The target is an HPr domain-containing protein from Lachnospiraceae, possibly a single domain of it, and the binder is an antibody Fv. All structures and binding outcomes here come from computation, not measurement.

Target sequence: METVKISIPDSEAVNDFVNKTSSFSFDLNLGRGSRIVDAKSFLGVLFLGIGNVCDLSAPKEYMHLVEEKLGEYVVKSASKAS

Starting design: VH: QVQLKESGPGLVAPSQSLSITCTVSGFSLTTKDVNWVRQPPGKGLEWLGMIFGFGITAYNSALKSRLSISKDNSKSQVFLKMNSLHTDDTARYYCARSFRASLDYWGQGTTLTVSS VL: DIQMTQSPASLSASVGETVTITCRASGNIYGLLAWYQQKQGKSPQLLVYYADKLADGVPSRFSGSGSGTQYSLKINSLQPEDFGSYYCQHKYDGTLTFGGGTKLEIK

Here is the predicted structure of the unmutated complex.
Amino acid sequence: METVKISIPDSEAVNDFVNKTSSFSFDLNLGRGSRIVDAKSFLGVLFLGIGNVCDLSAPKEYMHLVEEKLGEYVVKSASKAS
Amino acid sequence: QVQLKESGPGLVAPSQSLSITCTVSGFSLTTKDVNWVRQPPGKGLEWLGMIFGFGITAYNSALKSRLSISKDNSKSQVFLKMNSLHTDDTARYYCARSFRASLDYWGQGTTLTVSS
Amino acid sequence: DIQMTQSPASLSASVGETVTITCRASGNIYGLLAWYQQKQGKSPQLLVYYADKLADGVPSRFSGSGSGTQYSLKINSLQPEDFGSYYCQHKYDGTLTFGGGTKLEIK
Repeated sequence: METVKISIPDSEAVNDFVNKTSSFSFDLNLGRGSRIVDAKSFLGVLFLGIGNVCDLSAPKEYMHLVEEKLGEYVVKSASKAS
Repeated sequence: QVQLKESGPGLVAPSQSLSITCTVSGFSLTTKDVNWVRQPPGKGLEWLGMIFGFGITAYNSALKSRLSISKDNSKSQVFLKMNSLHTDDTARYYCARSFRASLDYWGQGTTLTVSS
Repeated sequence: DIQMTQSPASLSASVGETVTITCRASGNIYGLLAWYQQKQGKSPQLLVYYADKLADGVPSRFSGSGSGTQYSLKINSLQPEDFGSYYCQHKYDGTLTFGGGTKLEIK
């Protein structure tokens, strides 16, 4: 499992995020501190994720698909490449 | 065209309650989030809280015990209620729409004066 | 929980000069930082979101930069309409916080 930091900033983004995560054949988890929810769960994403920076976890071999489809939500831990 | 407009009582006595209405057009309150921000005369901006499209609220922790935000989706209105007013609650009150961790459209603001 | 320090609090400059305003956070805010302009008597207007993205209709003489805890707004070749107040804002842990503001005055 690998982890990226994401931001789901508003209500419109929750719907889009869950629609995209639900299309994956593999499991994804959303974490904030010690709390973990299924990233395909609308209610989990809504109550844990909305308006917060969270950890999105997925299998290492599928992380490229996560970045491709959910890249707009990915924040960086360090400076962006120019 | 996206617009937000605040309306409120203008003048309120100390210890009373404030009710301000934000009327929006050009977007749906079921999908977009609305924030409340205030600015005391000659001072900076202070975020008060917000209501999400789904109806969940978040508040400034310093003011949380006195604030209530609600909305009526069918009337395109968001409501700010603040109890136990003090003279230092005198400010211009804005509503503003969320956009990418920022606030892209603001109302013109409405002035509240708390005075006897 | 995250404190924002905006500097300077006030700045005098002439038309045509280049100025830089800074905002420092007490912890990493992951580029979730916005800049606003407020002209006297008007509502704030969004200039920059996500640290470095210009909002629609904002002149290219404005630019944002930074990462981690340090962020800047640069205004190249000041115009008469650029004088006013500027605020940074971050979103972290479900809440928004504004910086203390910078008043930009004509010299």

H: and L: mark the heavy and light chains, each numbered sequentially, and residues without a prefix are the target's. CDR-H1 meets the polar stretch from D10 to E12, while CDR-H2 covers a hydrophobic patch formed by F42, L46, F47 and I50. CDR-L1 lies across strand residues K5, S7 and V53, and CDR-L3 reaches P9, R32 and G51. The starting design is the first working design.

The first mutant is L:L32F + L:D93K. L:L32 rests against S7, and L:D93 forms a salt bridge with R32. With these changes, the binder likely ranks far below the working design. No reliable pose emerges. Lysine could repel R32 and phenylalanine could crowd S7, but their effects cannot be separated.

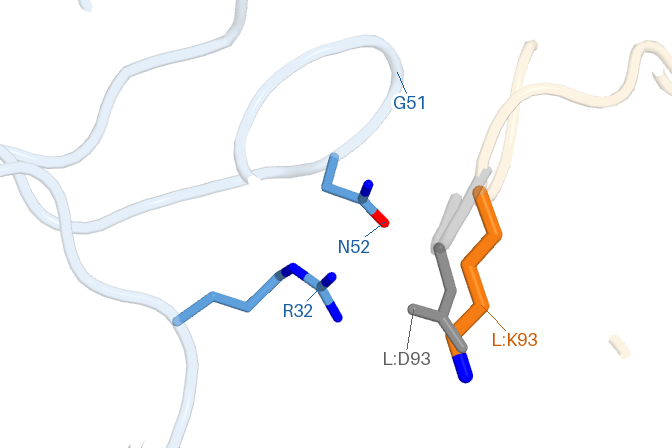
L:D93K near R32, G51 and N52, with the old side chain gray, the new one orange and target residues blue. Each close-up shows one of several predicted models, with close polar atoms joined by dashes; the discussion ignores those that don't recur across predictions.

H:D33L + L:G94F alters two hydrogen-bonding positions. H:D33 touches D10 and bonds to both the side chain and backbone of S11, while L:G94 bonds backbone to backbone with G51. Put simply, the pair is predicted to make the binder stick much less tightly. Its placement is uncertain. Leucine cannot make the aspartate's hydrogen bonds, and phenylalanine may be too large for the glycine's site.

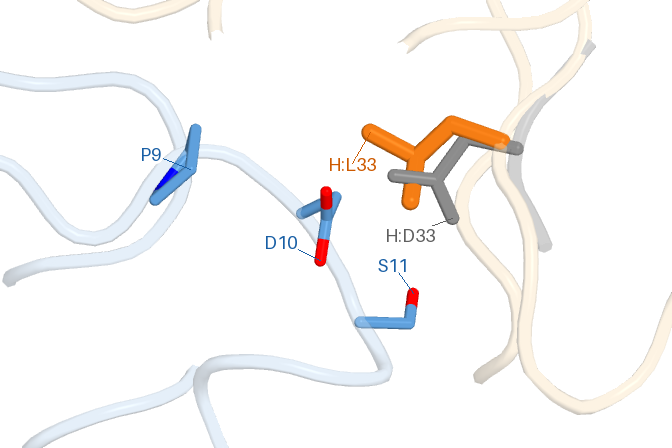
H:D33L laid onto the earlier design's pose, beside P9, D10 and S11.

In H:K32E + L:D52L, the lysine being replaced pairs with E12, whereas L:D52 has no lasting contact. This mutant is predicted to underperform the working design by a wide margin. L:L52 reaches A78 and S79, and L:S67 meets S77, but H:E32 sits close to E12. Turning attraction into repulsion probably outweighs those additions.

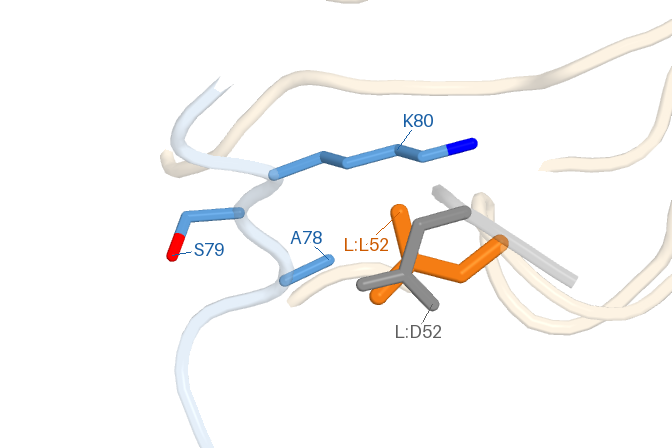
L:D52L with A78, S79 and K80.

H:D33N + H:I56Y changes the aspartate that bonds to S11 and the isoleucine lying against L46 and F47. Relative to the working design, it seems to strongly disfavor complex formation. The model finds no dependable arrangement. Asparagine keeps the shape of aspartate but accepts hydrogen bonds less well, and tyrosine may overfill the hydrophobic site.

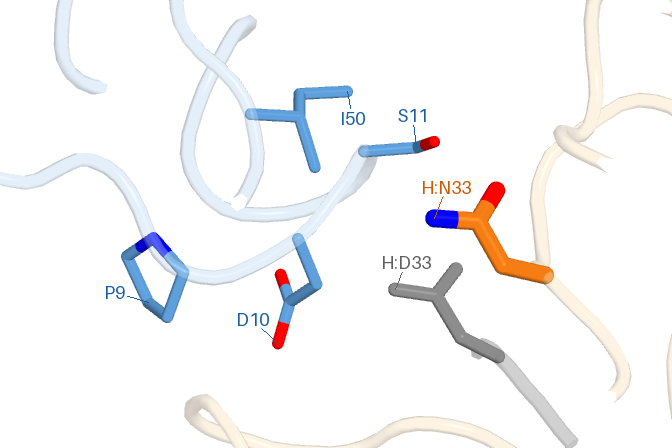
H:D33N with P9, D10, S11 and I50.

H:G53H + L:K91V involves a glycine whose backbone bonds to S11 and a lysine that bonds to the backbone of P9. The binder likely ranks far below the working design. Again the pose is unresolved. Histidine may not fit so close to S11, and valine has no side-chain donor for P9.

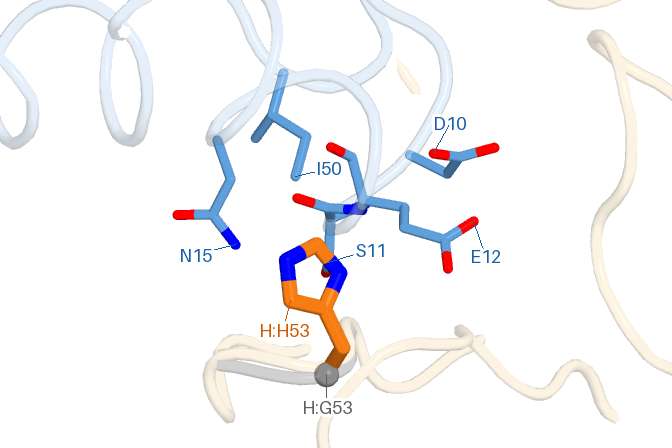
H:G53H laid onto the earlier design's pose, among D10, S11, E12, N15 and I50.

Next is H:T31K + H:F52Y. H:T31 only grazes S11 and E12, and H:F52 rests on I50. This pair is predicted to make the binder stick more tightly, and it becomes the working design. Both new residues keep the same neighbors, so the contacts do not explain the gain. Extra positive charge near E12 might help, as might a hydroxyl on the ring.

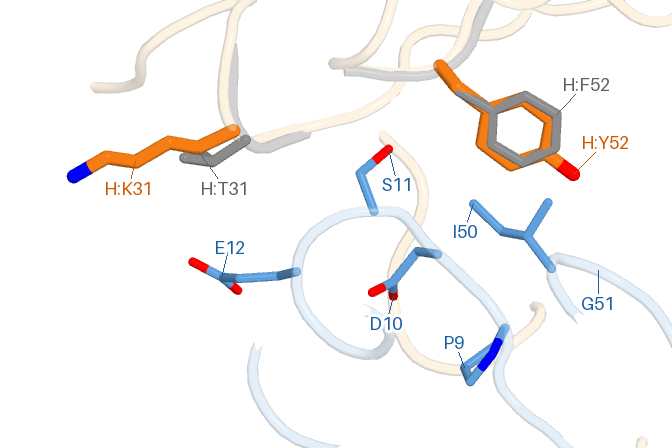
H:F52Y and H:T31K with P9, D10, S11, E12, I50 and G51.

H:Y52R + L:D93G replaces the ring on I50 and the aspartate paired with R32. The mutant is expected to underperform the working design. H:R52 still touches I50, and new backbone bonds join L:G93 to G51, H:K31 to E12 and L:Y30 to K76. The like-charge approach of H:D33 to D10 also disappears. These gains apparently cannot make up for losing the ring, the salt bridge or both.

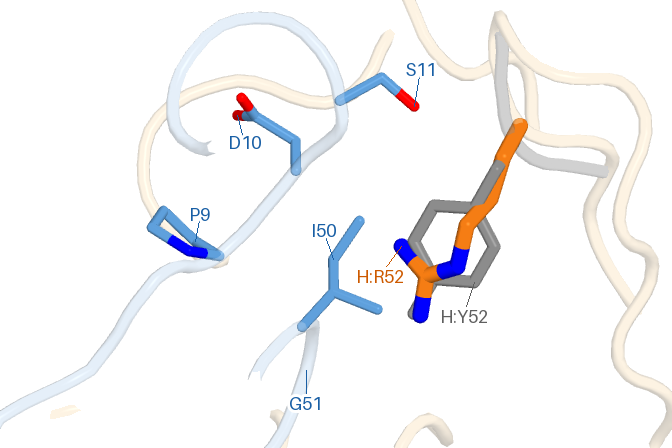
H:Y52R with P9, D10, S11, I50 and G51.

In H:K32Y + L:G94P, the outgoing lysine lies against E12 in a salt bridge, and the glycine's backbone bonds to G51 and N52. Relative to the working design, these changes seem to strongly disfavor complex formation. H:Y32 touches E12 without pairing charges, and L:P94, which has no backbone NH, loses steady contact. H:I56 also leaves L46. Together these losses probably outweigh new backbone bonds from H:K31 to E12 and L:Y30 to K76.

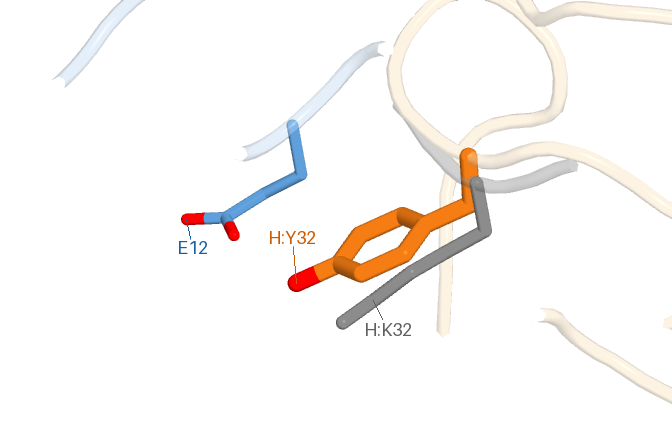
H:K32Y beside E12.

H:R100K + L:G94N changes a CDR-H3 arginine that forms a salt bridge with E72, along with the glycine bonded to G51 and N52. The binder likely ranks above the working design, so both changes are kept. H:K100 gives up E72 and merely brushes P9 and D10. L:N94 keeps the G51 bond, fits against that residue and bonds to the backbone of I50, while L:D93 gains a backbone bond to G51. The fuller network is a plausible cause, though neither change is tested alone.

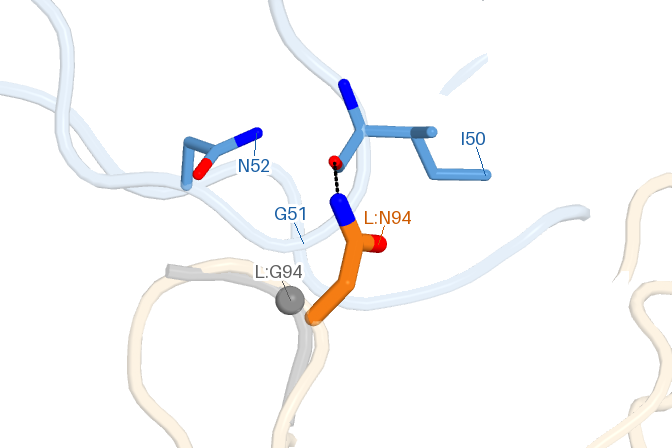
L:G94N with I50, G51 and N52.

H:Y52V + H:G53D alters neighbors in CDR-H2, the ring on I50 and the glycine bonded to S11. The pair is predicted to make the binder stick far less tightly. Valine still reaches I50, but H:D53 holds no steady contact, and H:F54 shifts from S11 and V14 toward L43. L:K91 meets G51 as L:D93 loses its bond there. A side chain at H:53 may displace the loop, consistent with the histidine mutant.

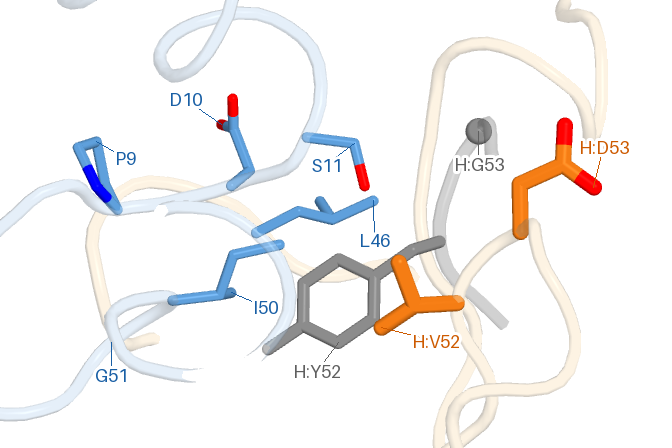
H:Y52V and H:G53D with P9, D10, S11, L46, I50 and G51.

H:I56V + L:Y50A shortens the isoleucine on L46 and F47 and a tyrosine that only skims P9. This mutant is predicted to underperform the working design. H:V56 just reaches F47, and L:A50 grazes K76. L:Y92 gains V53, but H:F54 loses V14. Thinner coverage of the hydrophobic patch is the likely cost.

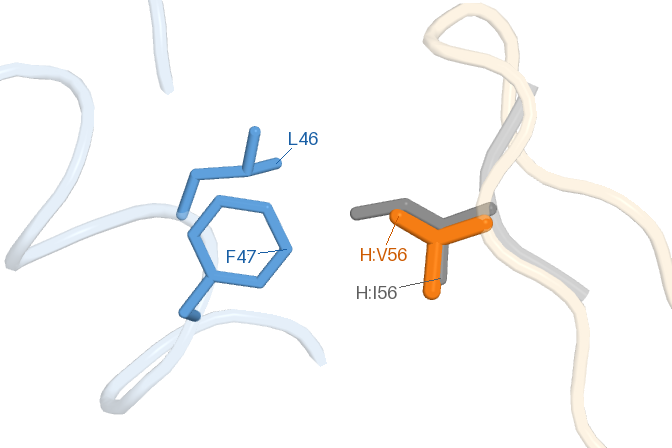
H:I56V with L46 and F47.

In H:F54Y + L:Y92V, the phenylalanine contacts S11, V14, N15, F42 and L46, while the tyrosine lightly touches G51. Relative to the working design, the pair seems to favor complex formation, and it is carried forward. H:Y54 keeps S11, F42 and L46, L:V92 brushes G51 and V53, and L:Y30 gains S77. The bonds from L:K91 to P9 and L:D93 to G51 are lost, so the contacts offer no clear reason for the improvement.

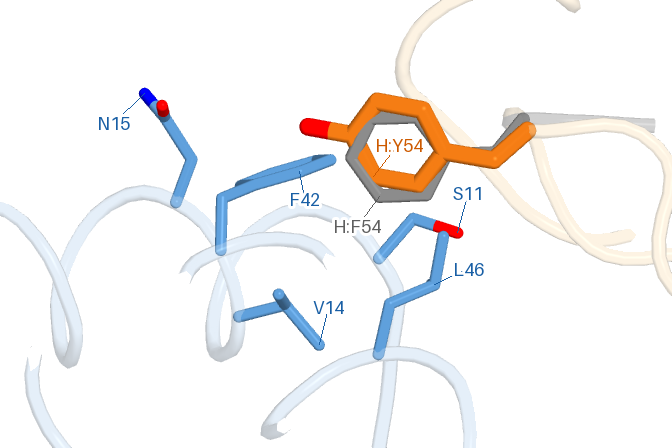
H:F54Y with S11, V14, N15, F42 and L46.

H:Y52T + L:Y30F changes two tyrosines, one on I50 and the other spanning K5, V53, V75 and S77. The binder likely ranks below the working design. H:T52 still meets I50, and L:F30 keeps all but S77. L:L32 gains V75, and H:D33 no longer has its like-charge approach to D10. The missing ring at H:52 or the missing hydroxyl at L:30 could be responsible.

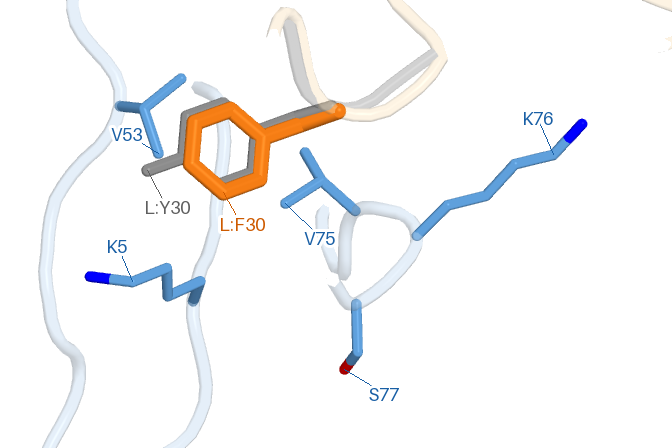
L:Y30F with K5, V53, V75, K76 and S77.

H:K31R + L:D93N involves residues now at the margin, with H:K31 grazing S11 and E12, and L:D93 grazing G51 and N52. The binder is predicted to stick about as tightly as before, and the working design stays. The same light contacts persist. L:D93 has already lost its salt bridge with R32, which may be why removing its charge appears harmless.

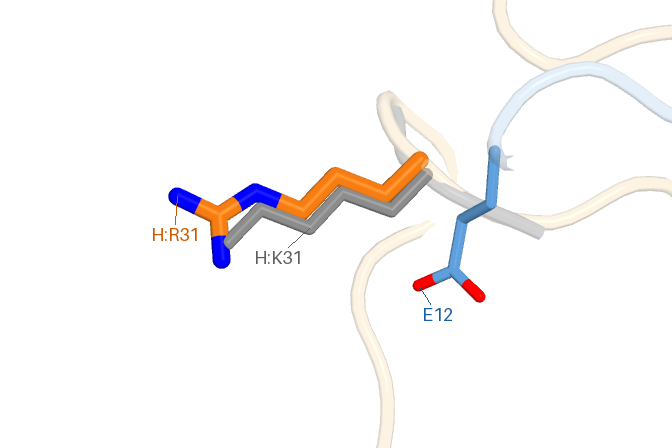
H:K31R beside E12.

H:K31H + H:Y52R replaces the lysine near S11 and E12 and the tyrosine on I50. The mutant is expected to underperform the working design badly. H:H31 forms a backbone bond with E12, H:R52 touches I50, L:K91 regains P9, and the like-charge approach of H:D33 to D10 goes. These contacts do not explain the drop, although both mutants carrying H:R52 fare poorly and histidine largely removes the charge near E12.

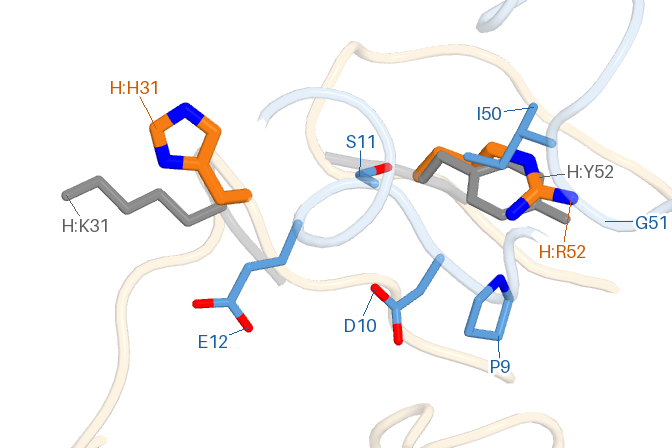
H:Y52R and H:K31H with P9, D10, S11, E12, I50 and G51.

The best design overall carries H:T31K + H:F52Y + H:F54Y + H:R100K + L:Y92V + L:G94N. It is predicted to bind far better than the start, with a confidently modelled interface.

Final design: VH: QVQLKESGPGLVAPSQSLSITCTVSGFSLTKKDVNWVRQPPGKGLEWLGMIYGYGITAYNSALKSRLSISKDNSKSQVFLKMNSLHTDDTARYYCARSFKASLDYWGQGTTLTVSS VL: DIQMTQSPASLSASVGETVTITCRASGNIYGLLAWYQQKQGKSPQLLVYYADKLADGVPSRFSGSGSGTQYSLKINSLQPEDFGSYYCQHKVDNTLTFGGGTKLEIK

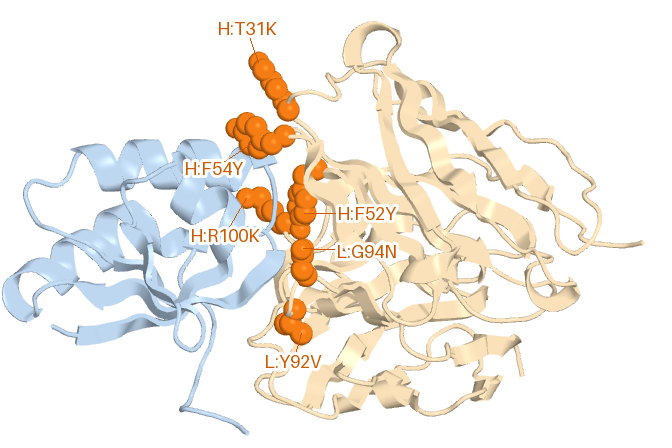
The whole final complex, with the target pale blue, the binder pale orange and side chains that differ from the start as orange spheres.

Because every mutant pairs two changes, the preferences at single positions are inferences. Around S11 and E12, the predictions favor lysine at H:32 for the salt bridge, aspartate at H:33 for its hydrogen bonds despite nearby D10, and glycine at H:53 for a close backbone approach. Either lysine or arginine suits H:31. On the hydrophobic patch they favor tyrosine at H:52 over I50, tyrosine at H:54 against F42 and L46, and isoleucine at H:56 against L46 and F47.

On the light chain, they favor tyrosine at L:30 across K5, V53, V75 and S77, leucine at L:32 by S7, and asparagine at L:94 with its backbone bonded to G51. Aspartate at L:52 pairs with K76 in the final model, while the salt bridges to R32 and E72 appear dispensable. The predictions argue against an acid facing E12, a non-aromatic residue at H:52, a side chain at H:53, and phenylalanine or proline at L:94.